Designing a minibinder against janus-A

The target is sex-regulated protein janus-A, from Ecdysozoa.

Target sequence: MALRTVGIVGIIKYLNRQLLRPDKFRSLSTMSQPLDAIADVDIDPNGVFKYILVQVHDDNNKQSKPIVRGYARCQWHADIYDEIGNELAKYRPGVDTECVGGGRINHNAEEKIIKVYGYSQGFGKADHEVSVRLLKKMYPDYDITCSDEGY

Starting binder sequence: LLLRIYRFFLRLYIRFVEDFEIELRELREERERYAREAAEAREAGNEEEERAARQAAEDQQRAIERLIAFYQRVHRRFRRILRALAALLAAQ

Structure prediction before any mutation:
Amino acid sequence: MALRTVGIVGIIKYLNRQLLRPDKFRSLSTMSQPLDAIADVDIDPNGVFKYILVQVHDDNNKQSKPIVRGYARCQWHADIYDEIGNELAKYRPGVDTECVGGGRINHNAEEKIIKVYGYSQGFGKADHEVSVRLLKKMYPDYDITCSDEGY
Amino acid sequence: LLLRIYRFFLRLYIRFVEDFEIELRELREERERYAREAAEAREAGNEEEERAARQAAEDQQRAIERLIAFYQRVHRRFRRILRALAALLAAQ
Repeated sequence: MALRTVGIVGIIKYLNRQLLRPDKFRSLSTMSQPLDAIADVDIDPNGVFKYILVQVHDDNNKQSKPIVRGYARCQWHADIYDEIGNELAKYRPGVDTECVGGGRINHNAEEKIIKVYGYSQGFGKADHEVSVRLLKKMYPDYDITCSDEGY
Repeated sequence: LLLRIYRFFLRLYIRFVEDFEIELRELREERERYAREAAEAREAGNEEEERAARQAAEDQQRAIERLIAFYQRVHRRFRRILRALAALLAAQ
């Protein structure tokens, strides 16, 4: 619901503002790098939970990056996507998202182990190697692996 | 001229999003119906009915996610087209 409404209304308003302000140079006053403000990784601190890999597009700057999100409170992969929609709402309409797959994370904080595996039947299987690379940056002292098995 | 092309694609995009919103709402309502059926079966102690209803809700959830995946692909294409047309109009 929230993702849908913000998506269409935000895009329409953004595009109409571009036409109503025929500035051949885009406004640079707020052309900060919103991708720098968006965390690469946010996952629950411990436990087994669903996760998704999302490509975040900054269309104004023609840049994008993957992010990892996963929460035990989310029963479904789409619930995580809804929460990302809420998290990033303040950057719309310039920032847009694309879920590129899902899976599960087992985060063992005591042993400093993270295992990434499985898939979303609806969104598909994430490229877990991308997820592992992002996780290693956030948890450099962890043993982080992935597997194509499970769900 | 160019503005007419822009308005044409914008109208298509709005219709596409409206159709998506209707279908998504219908799928979510169906999922919630099955979730209620599962809860009722659980309260009645009917494990087979509860399991079947939970599976139906899960099937609807998978359909919801596939619909969202389809939407984001088409939405990205519309967004790219509309941004390009807007840039051309601003250059006039």

Every structure and binding effect here is a computer prediction, not a measurement.

Problem: In the starting binder, our working design, Glu65 hydrogen-bonds to target Ser120 and the His77 and Ala78 backbone, and lies against Phe123. Binder His75 hydrogen-bonds to target Asp96. Is it correct to say that swapping in p.Glu65Asn and p.His75Leu improves predicted binding?

Solution: Incorrect; the design is predicted to underperform badly, with no reliable placement on the target. Asparagine may be too short to reach glutamate's partners, and leucine's side chain cannot hydrogen-bond. Either could be responsible.

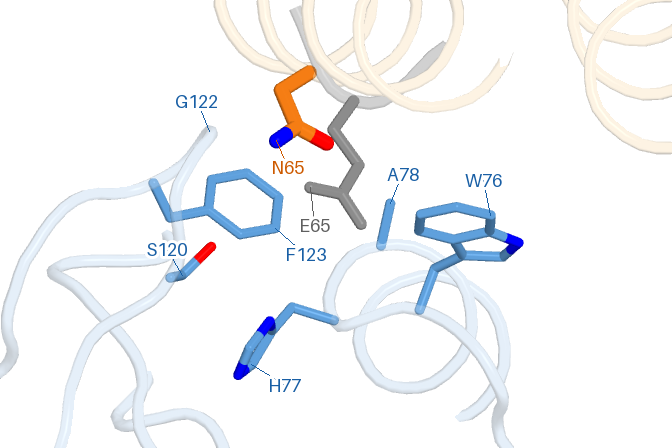
Close-up of p.Glu65Asn near target His77, Ala78, Ser120 and Phe123, with the old side chain gray, the new one orange and target residues blue. These views use one predicted model apiece and draw its polar contacts as dashes; the text follows the consensus of the predictions, so the two can differ.

Problem: Binder Tyr13 touches target Ile11, Arg28 grazes Met1 and Asp82, Glu58 rests on Trp76, and Gln72 hydrogen-bonds to Tyr81 and the Cys99 backbone. How is predicted binding affected by p.Tyr13Leu, p.Arg28Gln, p.Glu58Trp and p.Gln72Thr?

Solution: It isn't, really, so the working design stays. The binder shifts: Leu13 meets target Asn16, Gln28 touches nothing steadily, Trp58 lies against Trp76, Gln121 and Tyr151, and Thr72 meets Ile8. New packing may offset lost hydrogen bonds.

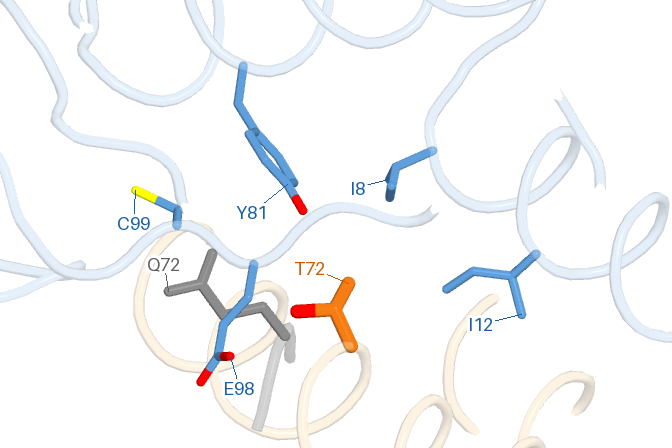
Close-up of p.Gln72Thr near target Ile8, Tyr81 and Cys99.

Problem: Binder Glu21 has no steady partner, Glu58 touches target Trp76, and Glu65 and Gln72 make the hydrogen bonds just described. True or false: p.Glu21Leu, p.Glu58Asp, p.Glu65Leu and p.Gln72Ala would boost predicted affinity.

Solution: False; predicted affinity falls sharply, and no dependable complex emerges. Neither Leu65 nor Ala72 offers a polar side chain, which plausibly leaves the target's hydrogen-bonding groups without partners.

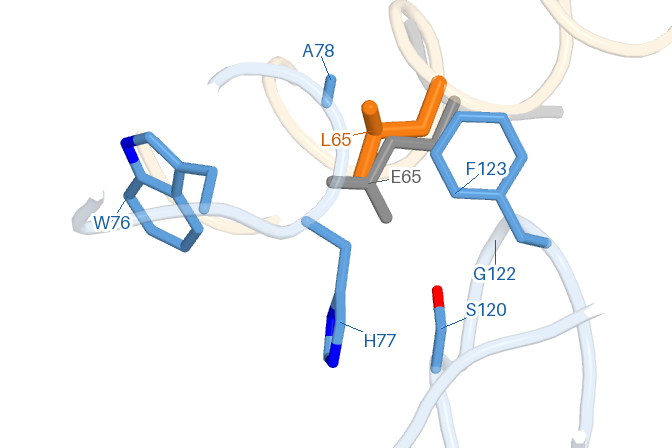
Close-up of p.Glu65Leu, overlaid on the earlier pose, near target His77, Ser120 and Phe123.

Problem: Binder Arg62 hydrogen-bonds to target Gln121, Glu65 to Ser120, and Arg79 forms a salt bridge with Asp59, while Ala90 is free. Is it correct to expect p.Arg62His, p.Glu65Tyr, p.Arg79Ile and p.Ala90Glu to outperform the working design?

Solution: Incorrect; the prediction is worse. The binder docks differently, with His62 disengaged, Tyr65 on target Lys62, Ile79 on Leu20 and Glu90 paired with Lys13. Removing charged anchors probably undoes the original fit.

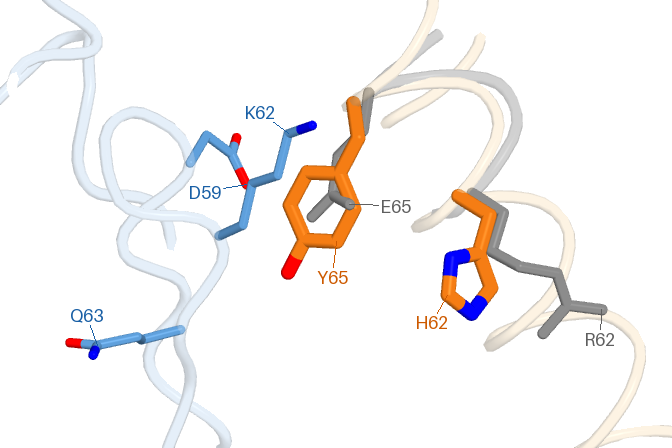
Close-up of p.Glu65Tyr and p.Arg62His, with the old binder overlaid, near target Asp59, Lys62 and Gln63.

Problem: Binder Arg62 bonds to target Gln121, Arg66 touches Gly122, Leu82 touches Leu15, and Ala91 is free. What do p.Arg62His, p.Arg66Ser, p.Leu82Trp and p.Ala91Pro do to predicted binding?

Solution: They weaken it greatly. Yet His62 keeps the bond to target Gln121, Trp82 still meets Leu15, Ser66 grazes Gly122, and Pro91 stays free. The binder shifts and its Glu58 leaves target Trp76, but these contacts hardly explain so large a drop.

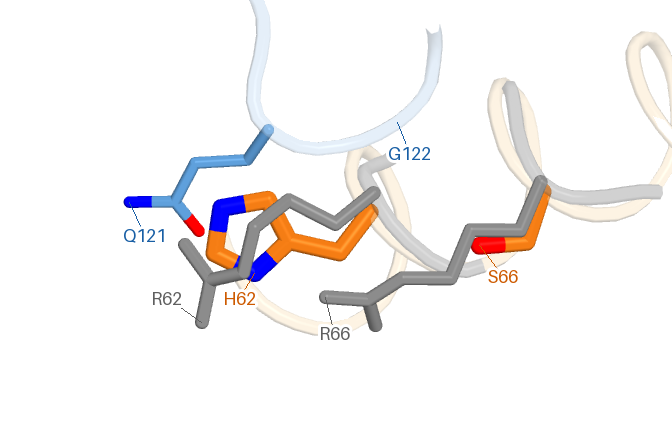
Close-up of p.Arg62His and p.Arg66Ser near target Gln121 and Gly122.

Problem: Binder Arg28 only brushes target Met1 and Asp82, and Gln61 rests on Trp76. True or false: p.Arg28Glu and p.Gln61Glu would raise predicted affinity.

Solution: True, predicted affinity goes up, and this becomes the working design. Glu28 forms a salt bridge with target Arg4. Glu61 stays on Trp76 and adds hydrogen bonds to the His77 and Ala78 backbone, where a helix begins and exposed amide groups typically welcome negative charge. As the pose shifts, binder Arg31 also reaches target Trp76 and Asp79. Either swap may contribute.

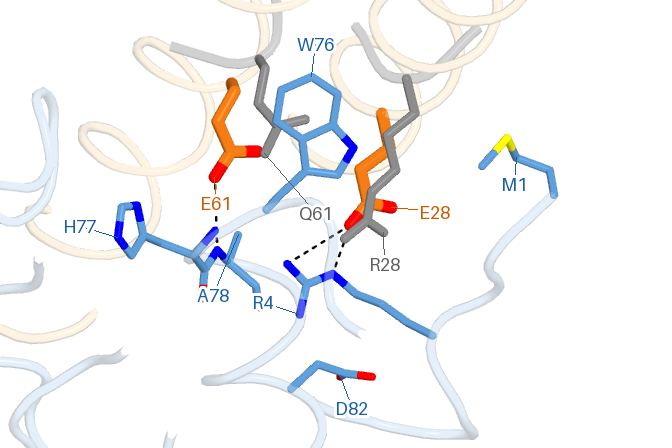
Close-up of p.Gln61Glu and p.Arg28Glu near target Arg4, Trp76, His77 and Ala78.

Problem: Binder Arg31 and Glu61 now flank target Trp76, Glu32 touches Met1, and Arg76 forms salt bridges with Asp59 and Asp96. Is it correct that p.Arg31Leu, p.Glu32Trp, p.Glu61Gln and p.Arg76Gln give a better predicted binder?

Solution: Incorrect; it is predicted to be far poorer, with no trustworthy pose. Lost charge pairing is a likely cause. The starting binder docks with Gln61, so that swap alone is an unconvincing explanation.

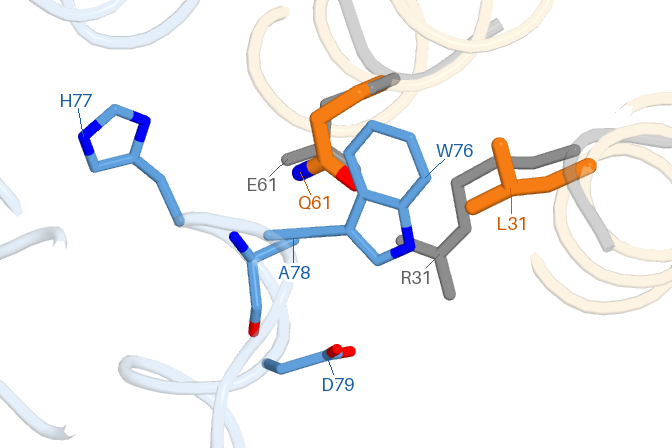
Close-up of p.Glu61Gln and p.Arg31Leu, overlaid on the earlier pose, near target Trp76, His77 and Asp79.

Problem: Binder Arg7 and Ala63 have no steady partners, Glu28 pairs with target Arg4, and Ala69 skims Gly122 and Phe123. How does predicted binding respond to p.Arg7Leu, p.Glu28Lys, p.Ala63Lys and p.Ala69Leu?

Solution: Positively, and all are carried into the working design. Leu7 and Lys63 remain free. The pose shifts, Lys28 pairs with target Asp82, and Leu69 settles against Phe123, while binder Glu65 gains a bond to that residue's backbone. Leucine probably covers the aromatic ring better than alanine, though its contribution is not isolated. Position 28 apparently can find a partner with either charge.

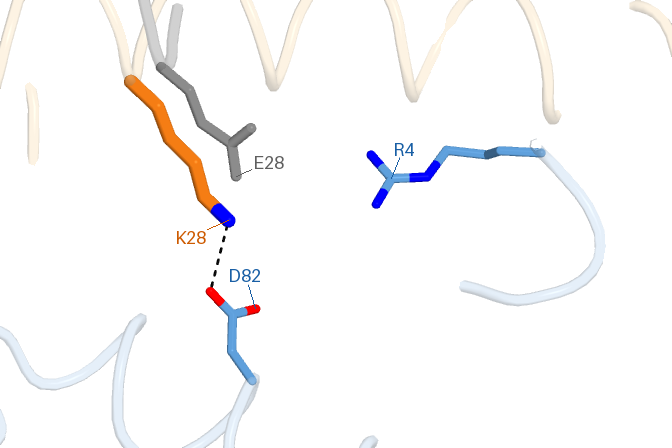
Close-up of p.Glu28Lys near target Arg4 and Asp82.

Problem: Binder Lys28 pairs with target Asp82, and Glu61 bonds to the His77 and Ala78 backbone. True or false: p.Lys28Arg and p.Glu61Ile would strengthen predicted binding.

Solution: False; predicted affinity plunges, and the binder finds no convincing position. Arginine preserves the charge at 28, so suspicion falls mainly on isoleucine, whose side chain cannot accept hydrogen bonds.

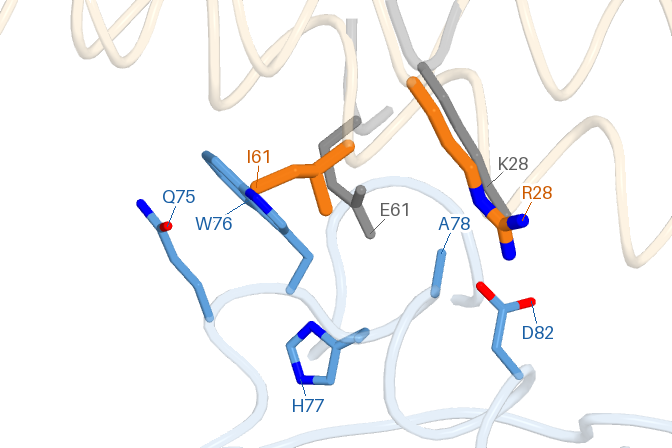
Close-up of p.Glu61Ile and p.Lys28Arg, overlaid on the earlier pose, near target His77, Ala78 and Asp82.

Problem: Binder Arg31 pairs with target Asp79, Glu32 grazes Trp76, Gln72 bonds to Tyr81 and Cys99, and Arg79 holds Asp59 and the Pro93 backbone. Is it correct to expect p.Arg31Gln, p.Glu32Gln, p.Gln72Thr and p.Arg79Gly to beat the working design?

Solution: Incorrect; predicted binding is weaker. Gln31 still touches target Trp76 and Thr72 touches Glu98, but their polar links are gone, and Gln32 and Gly79 hold nothing. Thr72 appeared earlier without a net loss, so the missing arginines may matter more.

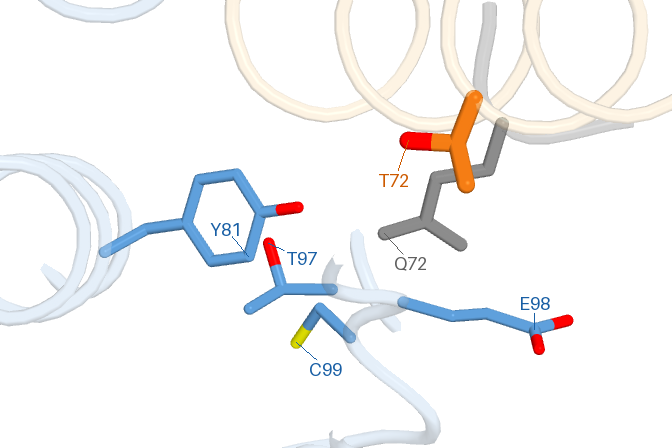
Close-up of p.Gln72Thr near target Tyr81, Glu98 and Cys99.

Problem: Binder Ile14 lightly touches target Ile8 and Ile12, and Glu21 lies against Arg4. How is predicted binding affected by p.Ile14Asn and p.Glu21Gln?

Solution: Hardly at all, and neither is kept. Asn14 rests on target Ile12 and Gln21 on Ile8. This part of the binder's first helix seems tolerant.

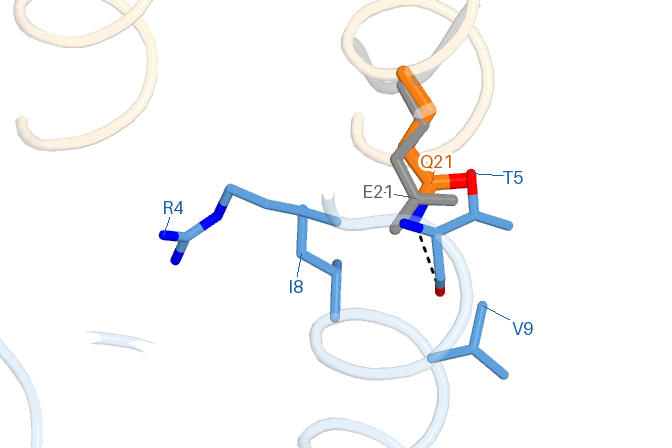
Close-up of p.Glu21Gln near target Arg4 and Ile8.

Problem: Binder Glu21 touches target Arg4, Ala56 is free, Arg62 bonds to Gln121, and Arg83 to Asn60. True or false: p.Glu21Gln, p.Ala56Gln, p.Arg62Phe and p.Arg83Ala would boost predicted affinity.

Solution: False; predicted affinity stays level, and the working design stands. Gln21 remains on target Arg4, Gln56 is free, Phe62 covers Gln121 and Gly122, and Ala83 brushes Leu15. Binder Arg66 gains a bond to target Gly122, and Arg79 a salt bridge with Asp96, perhaps compensating for the lost hydrogen bonds.

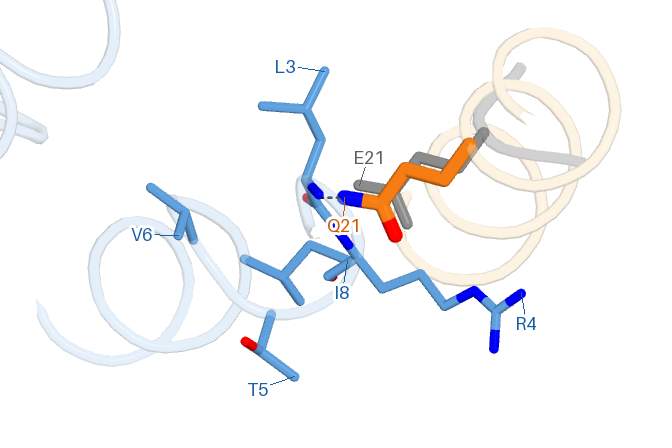
Close-up of p.Glu21Gln near target Arg4, Thr5 and Ile8.

Problem: Binder Ile14 grazes target Ile8 and Ile12, Glu61 bonds to the His77 and Ala78 backbone, Arg76 now only brushes Asp96, and Ala86 touches Leu19. Is it correct that p.Ile14Val, p.Glu61Lys, p.Arg76Glu and p.Ala86Gly improve the prediction?

Solution: Incorrect; it is much worse, and no credible docking results. Lys61 would bring positive charge to backbone amides, and Glu76 negative charge near target Asp96 and Glu98. Both plausibly clash.

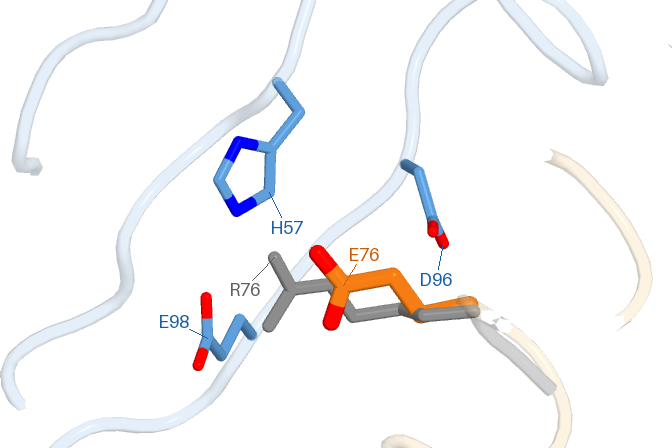
Close-up of p.Arg76Glu, overlaid on the earlier pose, near target His57, Asp96 and Glu98.

Problem: Neither Arg4 nor Leu89 of the binder steadily touches the target. What happens to predicted binding with p.Arg4Gly and p.Leu89Ile?

Solution: Very little, and the swaps are dropped. The new residues make no steady contact either, which probably explains the indifference.

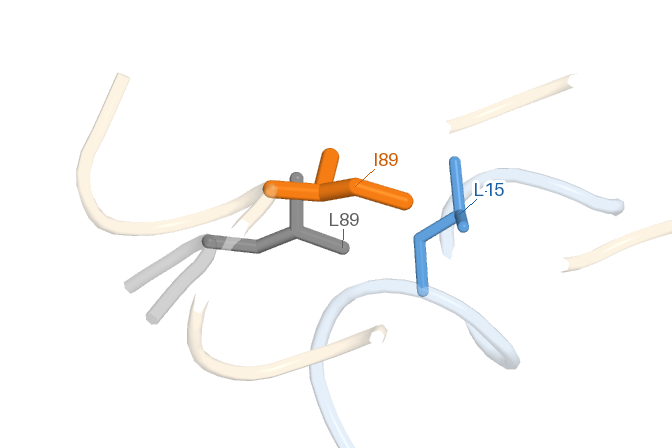
Close-up of p.Leu89Ile near target Leu15.

Problem: Binder Ile14 skims target Ile8 and Ile12, Arg31 engages Trp76 and Asp79, Arg76 grazes Asp96, and Ala86 meets Leu19. True or false: p.Ile14Val, p.Arg31Glu, p.Arg76Gln and p.Ala86Gly would raise predicted affinity.

Solution: False; predicted affinity drops steeply. Val14 and Gly86 lose contact, and Gln76 only brushes the area around target Asp96. Glu31 hydrogen-bonds to Trp76 but cannot pair with Asp79. Binder Lys28 also loses target Asp82, and Glu61 its bond to His77. Added negative charge beside these aspartates is a plausible cause, and glycine may loosen the helix.

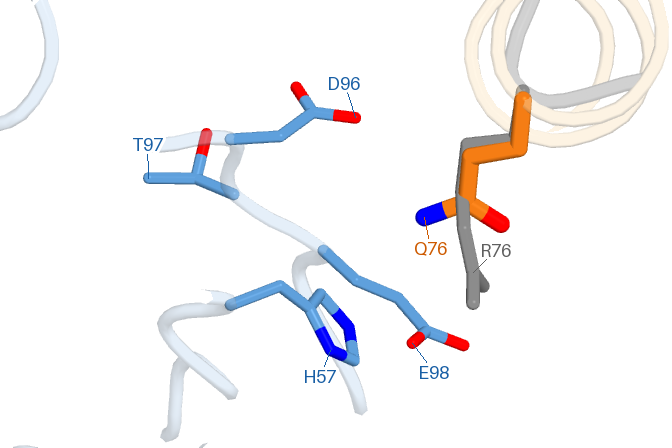
Close-up of p.Arg76Gln, with the old binder overlaid, near target His57, Asp96 and Glu98.

The best design overall carries p.Arg7Leu, p.Arg28Lys, p.Gln61Glu, p.Ala63Lys and p.Ala69Leu. It is predicted to bind far better than the start, with a confidently modelled interface.

Final sequence: LLLRIYLFFLRLYIRFVEDFEIELRELKEERERYAREAAEAREAGNEEEERAARQAAEDQERKIERLILFYQRVHRRFRRILRALAALLAAQ

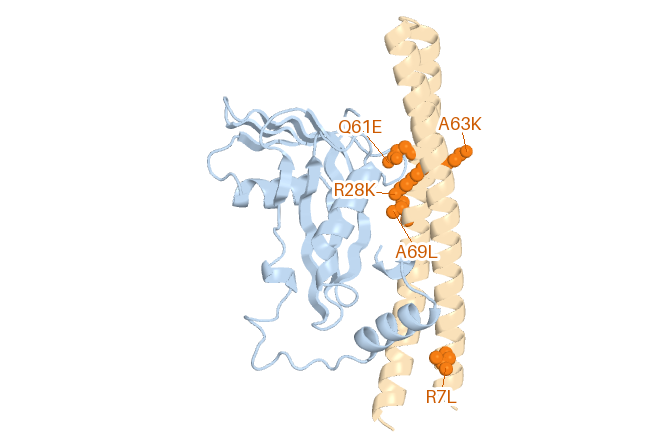
The whole final complex, with the target pale blue, the binder pale orange and side chains that differ from the start as orange spheres.

What does janus-A want? The predictions favor glutamates at binder positions 61 and 65, accepting hydrogen bonds from the target's His77 and Ala78 backbone and its Ser120 to Phe123 loop. They favor positive side chains facing target aspartates: Lys28 at Asp82, Arg31 at Asp79 and Arg79 at Asp59. Hydrophobic Ile68 and Leu69 cover target Phe123, while Leu82 and Ala86 meet Leu19. Polar Gln72 reaches target Tyr81, and His75 reaches Asp96. Binder positions 4, 14, 21 and 89 look more forgiving.

The predictions argue against replacing Glu61 or Glu65, or removing the positive charge at binder positions 31, 76 or 79, even though Arg76 makes little contact. Every design that does so fares worse, although these swaps always come with others, so the blame on any single residue remains an inference.